A lone tyrosine sits among the charged and aliphatic side chains of a largely helical site on the flagellar protein FliT from Coprothermobacter, the target of this nanobody.

Target sequence: MEGVDALLKRYSELLDDVIDAISHSDLDKVSKYVLVLQDVITLIAQELEEHPEEKHKHADTVKVIHEKQQKIISLLELQAQDLLREVEETTNTYQARKTYEQNKGIR

Starting nanobody: EVQLVESGGGQVETGGSLRLSCQASGSISDFRFMAWFRQRPGKEREFVATILSRDDVTTYGSSVKGRFTISRDNAKSTVYLQMNSLKPEDTAVYYCYAARRSSDSWGQGTQVTVSS

The predicted pose of the binder on its target:
Amino acid sequence: MEGVDALLKRYSELLDDVIDAISHSDLDKVSKYVLVLQDVITLIAQELEEHPEEKHKHADTVKVIHEKQQKIISLLELQAQDLLREVEETTNTYQARKTYEQNKGIR
Amino acid sequence: EVQLVESGGGQVETGGSLRLSCQASGSISDFRFMAWFRQRPGKEREFVATILSRDDVTTYGSSVKGRFTISRDNAKSTVYLQMNSLKPEDTAVYYCYAARRSSDSWGQGTQVTVSS
């Protein structure tokens, strides 16, 4: 059975890659991985539904996967907050420069 | 840096078949997965199919499931997309994508045109 064991190992490896990609602000890579992760988790769920006796065997691995998923969500939320702050700073800088130029009579 | 070269695109009639190839310039054994994406005229790039690196786990976009098959040949460092029962809405530039632990790569794309 290359089923649940292999799928769980692959899923956990992909999560590590996503965590690394977020750390380097490579959100395009993250978006590609998320598509694959969604498909792999679906296959895992199907295997566990068909083989419920396997659930307790993998409980620790599932817990680690859950922790990695939560870390990814938290990192993405921070990334979104940082991006929003950068947009606000750029907007404020543009308005300040425009006001300064008008006050000096420079156009 | 791994380069990806797509081939096999072209013009075909509705109902026809094409096989796309994506050859990598180096070993694909350390890839996480390889995938095909496409960009239809006036649309954003969309997912078509994925194959994981060391097993035959494959997934497909809903619009192509049952018609397209992704596969690979590790000895040739090549991934294939067999496209059957082609429809005019399959007309697009098809891009090969390879995911690695430290980097990723895109091909330059190959045009597929399905005439009615």

Every structure and binding effect here is computed by a predictive model, with nothing measured. Numbering runs sequentially along each chain, without an antibody scheme. Mutations are always in the nanobody, and each variant is built on and compared with the working design, the best so far.

Problem: In CDR1, S29 has no steady target contact, while R100 in CDR3 makes backbone hydrogen bonds to target K29 and Y33. What does S29L/R100T do?

Solution: It ranks lower and is dropped. The model cannot place this variant reliably, so there are no new contacts to explain the loss.

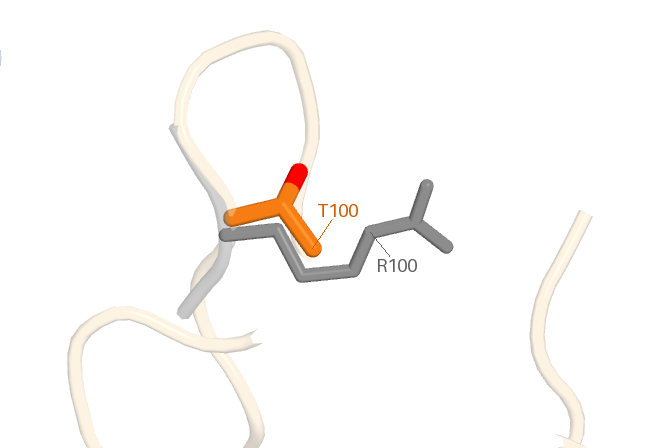
R100T, with no target residue near enough to draw; close-ups show old side chains gray, new ones orange and target residues blue. These views use one predicted model apiece and draw its polar contacts as dashes; the text goes by what most predictions agree on, which may be fewer bonds.

Problem: R101 in CDR3 makes a backbone hydrogen bond to target K29. How does R101L fare?

Solution: It ranks far worse, so R101 stays. The binding position becomes uncertain. Since leucine has the same backbone, the arginine side chain probably matters, perhaps by complementing the nearby target acids D17 and D20.

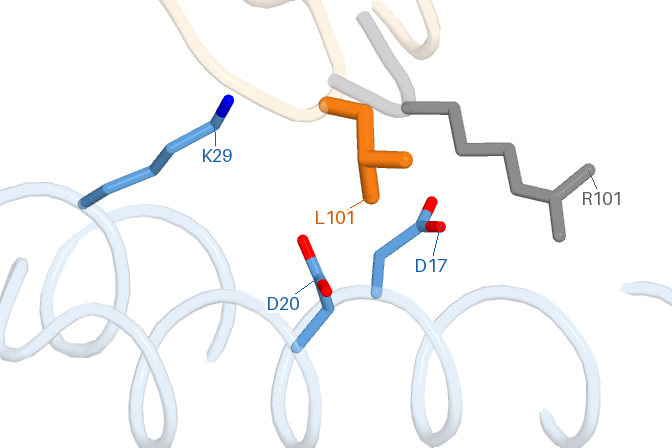
R101L beside target D17, D20 and K29.

Problem: In CDR2, L52 rests against target R10, and R54 lies near the like charges of target K9 and R10. What follows from L52E/R54N?

Solution: The pair is predicted to impair binding greatly and is discarded. No dependable complex emerges. Losing leucine's nonpolar packing may outweigh any better charge match, though neither mutation is tested alone.

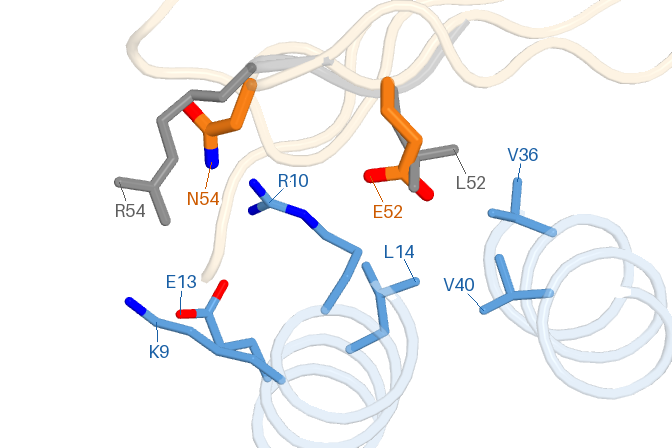
L52E/R54N overlaid on the working design's pose, with target K9, R10, E13, L14, V36 and V40.

Problem: R32 in CDR1 forms salt bridges with target E13 and D17 and leans on target L14; S103 in CDR3 grazes target K29. Where does R32K/S103R rank?

Solution: Far lower, leaving the working design unchanged. Its placement is unresolved. Lysine may bridge two acids less well than arginine's broad tip, or the new R103 may repel target K29.

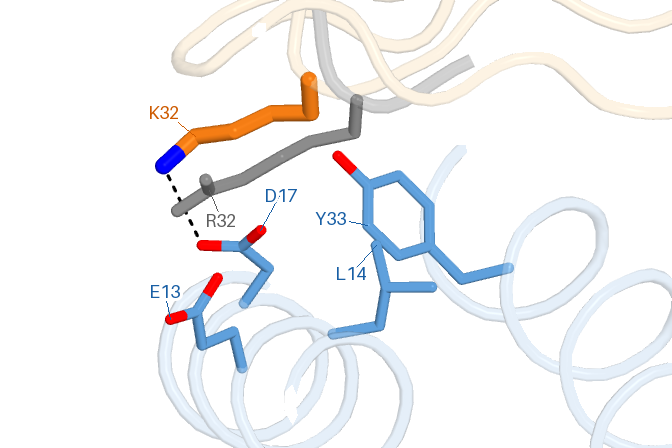
R32K with target E13, L14, D17 and Y33.

Problem: S53 in CDR2 brushes target R10, and D104 in CDR3 sits near another acid, target D28. What is the effect of S53N/D104H?

Solution: The variant is far inferior by the score and is set aside. Without a trustworthy arrangement of the chains, the cause stays unexplained.

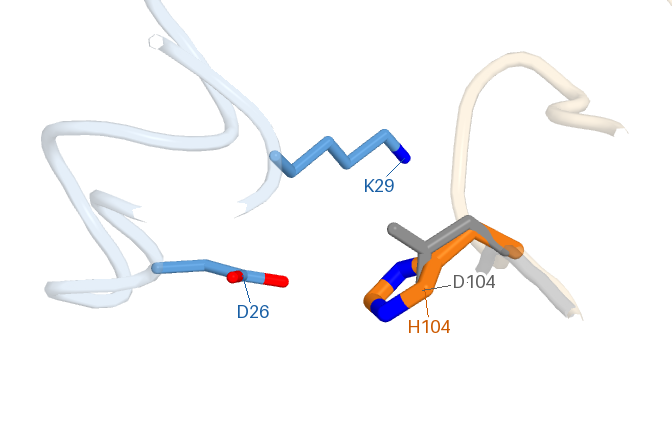
D104H overlaid on the working design's pose, with target D26 and K29.

Problem: A99 in CDR3 lies against the ring of target Y33. What happens with A99V?

Solution: It ranks far worse, and alanine remains. The model finds no convincing fit, which suggests that the space beside the tyrosine is too tight for a branched side chain.

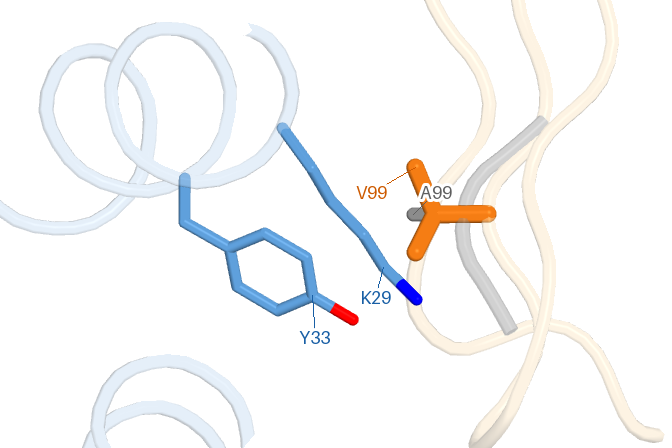
A99V next to target K29 and Y33.

Problem: V57 in CDR2 only skims target L7 and L43, as S102 in CDR3 does target K29. How does V57I/S102Y compare?

Solution: It ranks higher and becomes the working design. I57 settles against target E2 and L7, while Y102 lightly touches target D20 and K29. Isoleucine's extra carbon plausibly fills a gap, but either mutation could supply the gain.

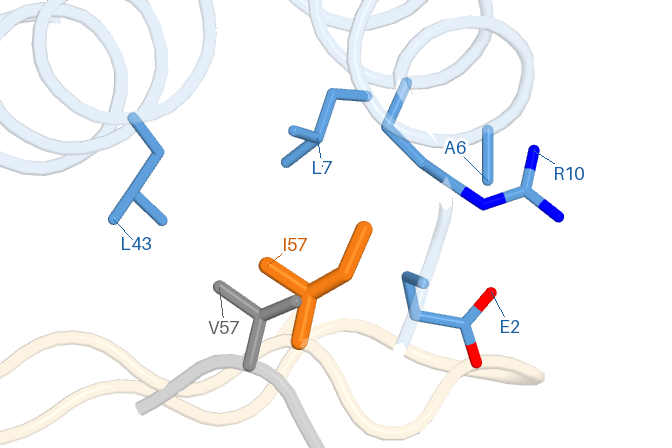
V57I among target E2, A6, L7, R10 and L43.

Problem: Y102 makes only glancing contact with target D20 and K29. What does Y102W change?

Solution: The ranking is about level, so tyrosine is kept. W102 presses on target D20, and nanobody R32 gains packing against target E13. These added contacts bring no clear benefit, perhaps because an acidic surface offers a larger ring little nonpolar burial.

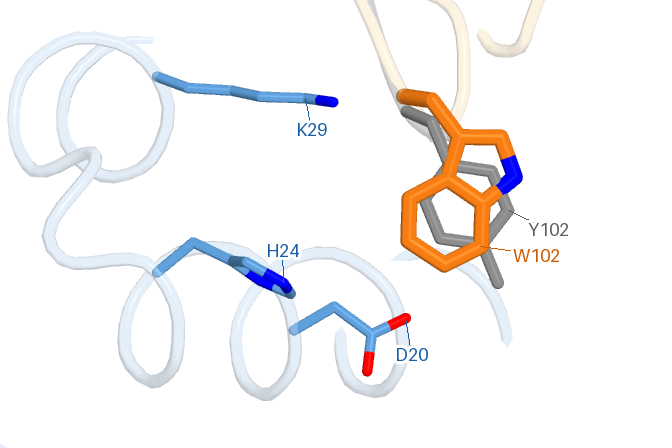
Y102W with target D20, H24 and K29.

Problem: T58 in CDR2 just reaches target L43, and Y97 in CDR3 lies along target K32. How does T58I/Y97F turn out?

Solution: Predicted binding is greatly impaired, and neither mutation is retained. No reliable docking results. Both changes remove a hydroxyl, so lost polar interactions are one possible cause.

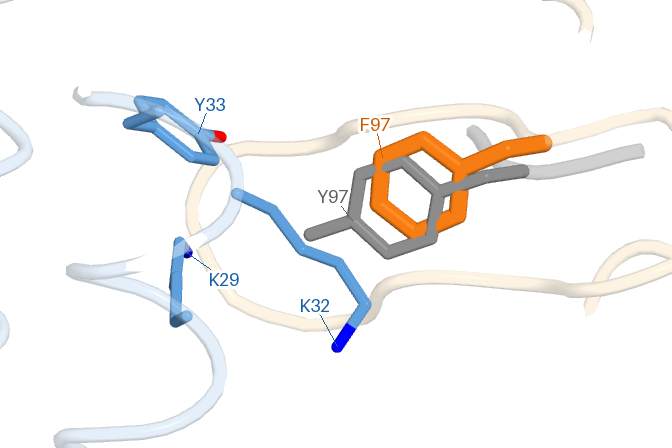
Y97F near target K29, K32 and Y33.

Problem: F33 in CDR1 nestles among target L14, Y33 and V36, while I57 meets target E2 and L7. What comes of F33Y/I57T?

Solution: It ranks far below the working design, which stands. The new contacts cannot be read with confidence, but each mutation brings a hydroxyl toward nonpolar target side chains, where burying it may be costly.

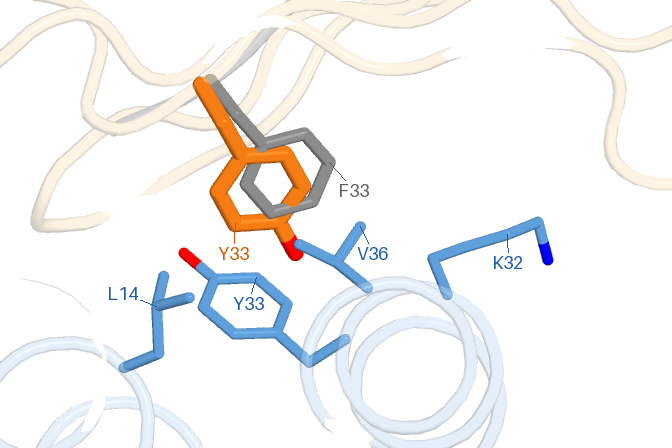
F33Y overlaid on the working design's pose, with target L14, K32, Y33 and V36.

Problem: S53 has just a light contact with target R10. Where does S53R land?

Solution: It is inferior by the score, so serine stays. R53 forms a salt bridge with target E13 but also approaches target R10, and that repulsion likely outweighs the new pairing.

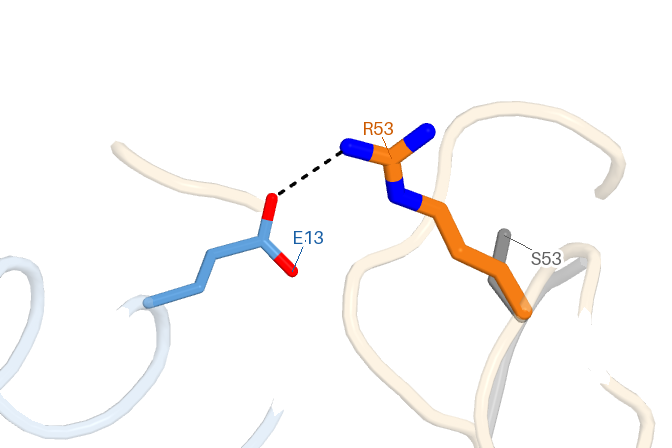
S53R and target E13.

Problem: L52 leans on target R10, which also forms a salt bridge with D55, a CDR2 acid close to target E2. What does L52G/D55N do?

Solution: The pair ranks far lower and is dropped. The model settles on no firm placement. Removing both packing and a countercharge could loosen CDR2's hold on target R10.

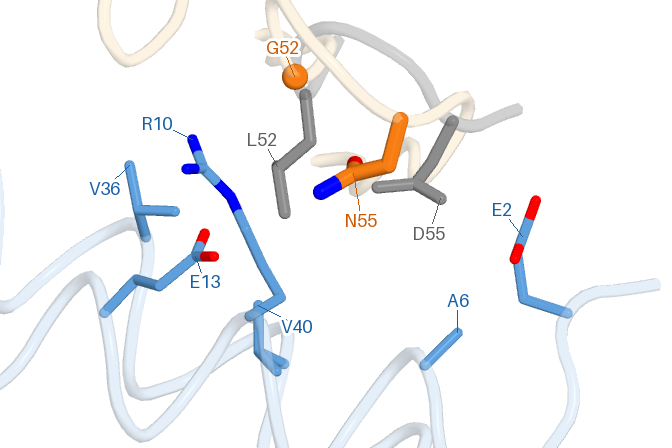
L52G/D55N with target E2, A6, R10, E13, V36 and V40.

Problem: Y97 contacts target K32, and R100 has its backbone hydrogen bonds to target K29 and Y33. How does Y97N/R100K fare?

Solution: It is predicted to impair binding severely and is not adopted. The complex is too uncertain to interpret, though asparagine may be too small to replace the ring against target K32.

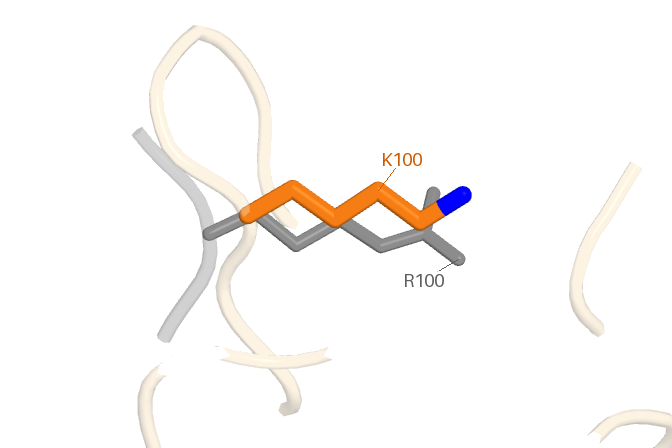
R100K, with no target residue within drawing distance.

Problem: In the working design, R54 forms a salt bridge with target E13, while R101 rests on target D17 and keeps its backbone bond to target K29. What about R54Y/R101Y?

Solution: It ranks far worse, so both arginines remain. No credible binding position appears. As with R101L, losing positive charge near the target's acids is a plausible cause.

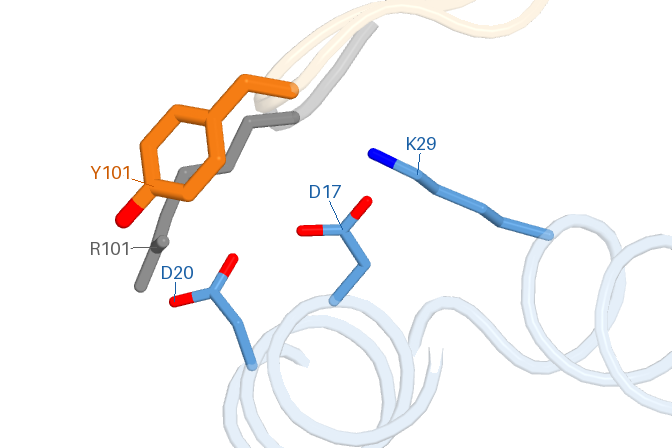
R101Y beside target D17, D20 and K29.

Problem: D104 now only grazes target K29. What is the effect of D104E?

Solution: The mutation is predicted to improve binding and joins the working design. E104 lies against target K29 and forms a salt bridge with target K32. One extra methylene apparently lets the acid reach that lysine, outweighing the nearby like charges of target D26 and D28.

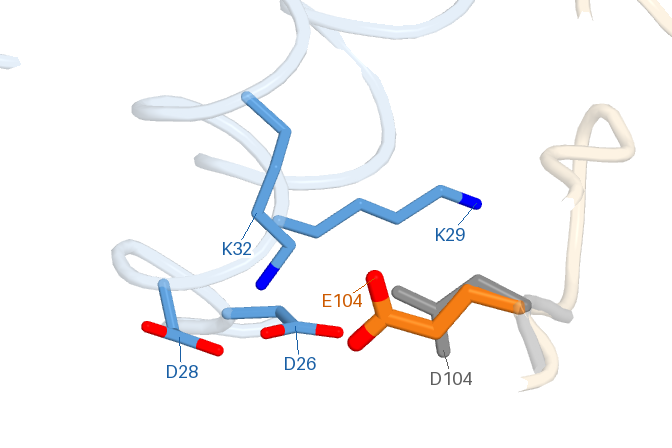
D104E among target D26, D28, K29 and K32.

Problem: R32 pairs with target E13 and D17, and Y102 now rests on target D20. Where does R32Y/Y102R rank?

Solution: Far lower, and it is discarded. Its contacts are uncertain, but tyrosine cannot make arginine's salt bridges, and a positive charge at position 102 seemingly does not compensate.

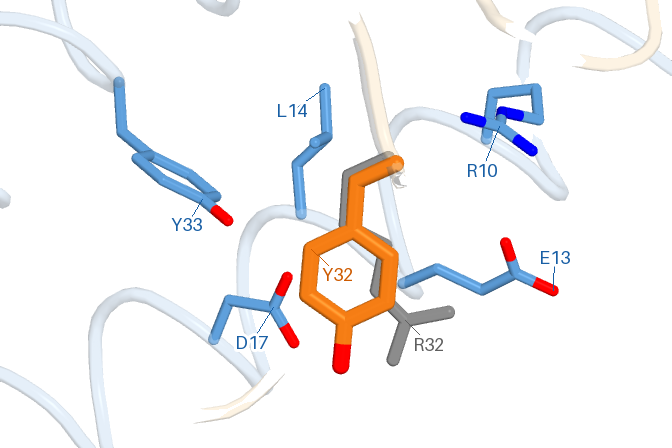
R32Y overlaid on the working design's pose, with target R10, E13, L14, D17 and Y33.

Problem: R32 bridges target E13 and D17, and its neighbour F33 sits against target L14, Y33 and V36. What follows from R32Y/F33Y?

Solution: This variant is far inferior by the score and is left behind. The model cannot position it securely, in keeping with the idea that CDR1 needs a charge beside a nonpolar ring.

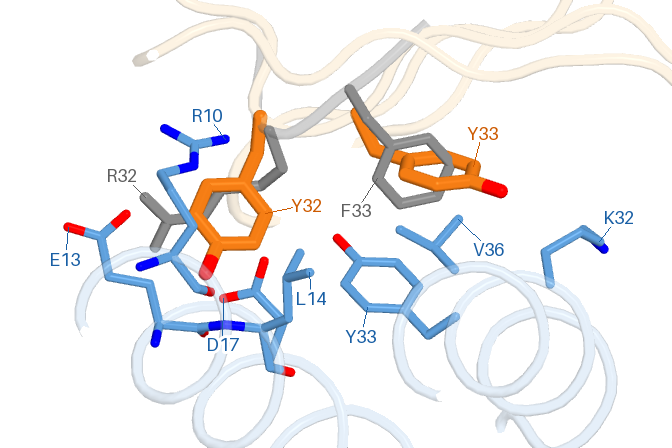
R32Y/F33Y overlaid on the working design's pose, with target R10, E13, L14, D17, K32, Y33 and V36.

Problem: L52 touches target R10, and R100 makes backbone hydrogen bonds to target K29 and Y33. How does L52F/R100S compare?

Solution: It ranks better, and both mutations are kept. F52 contacts target R10, L14, V36 and V40, while S100 preserves the backbone bonds. R32 also gains packing on target L14, and I57 on target A6 and R10. The larger ring probably covers the nonpolar patch more fully, although its share cannot be separated from serine's.

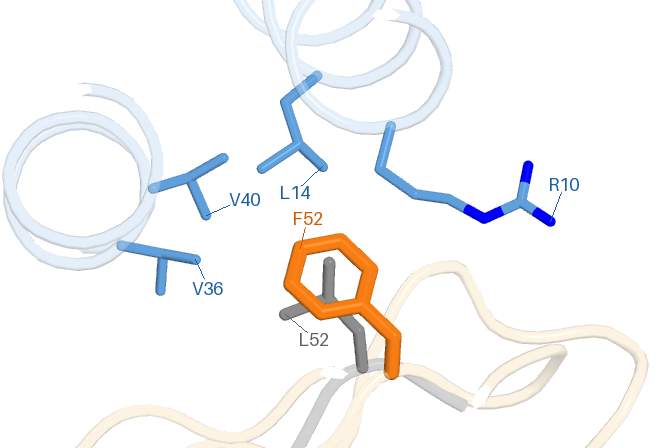
L52F with target R10, L14, V36 and V40.

The best design overall carries L52F/V57I/R100S/S102Y/D104E. It ranks far higher than the start, and its interface is predicted with confidence.

Final sequence: EVQLVESGGGQVETGGSLRLSCQASGSISDFRFMAWFRQRPGKEREFVATIFSRDDITTYGSSVKGRFTISRDNAKSTVYLQMNSLKPEDTAVYYCYAASRYSESWGQGTQVTVSS

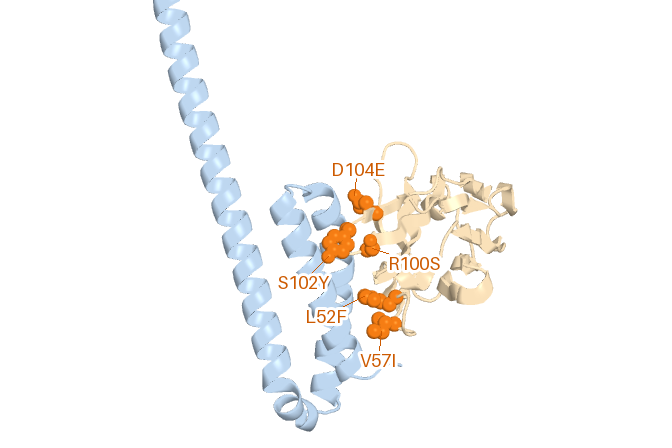
The whole final complex, with the target pale blue, the nanobody pale orange and side chains that differ from the start as orange spheres.

Against FliT, the predictions favor a nonpolar centre flanked by matched charges. Nanobody F33 and F52 cover the patch around target L14 and V36, I57 extends the packing to target L7, and a small A99 fits against target Y33. The nanobody's aromatic F37, Y97 and W106 gather around target K32, while T50 touches target V36 and T59 hydrogen bonds to target D39.

Around this centre, the favored design places arginines at 32 and 101 toward target D17, aspartate at 55 toward target R10, and glutamate at 104 toward target K32. Position 100 contributes backbone hydrogen bonds, which both arginine and serine supply.

The predictions argue most directly against valine at 99, leucine at 101 and arginine at 53. Paired mutations also suggest, less certainly, avoiding a hydroxyl on the ring at 33, a tiny or acidic residue at 52, and replacement of nanobody R32 or Y97.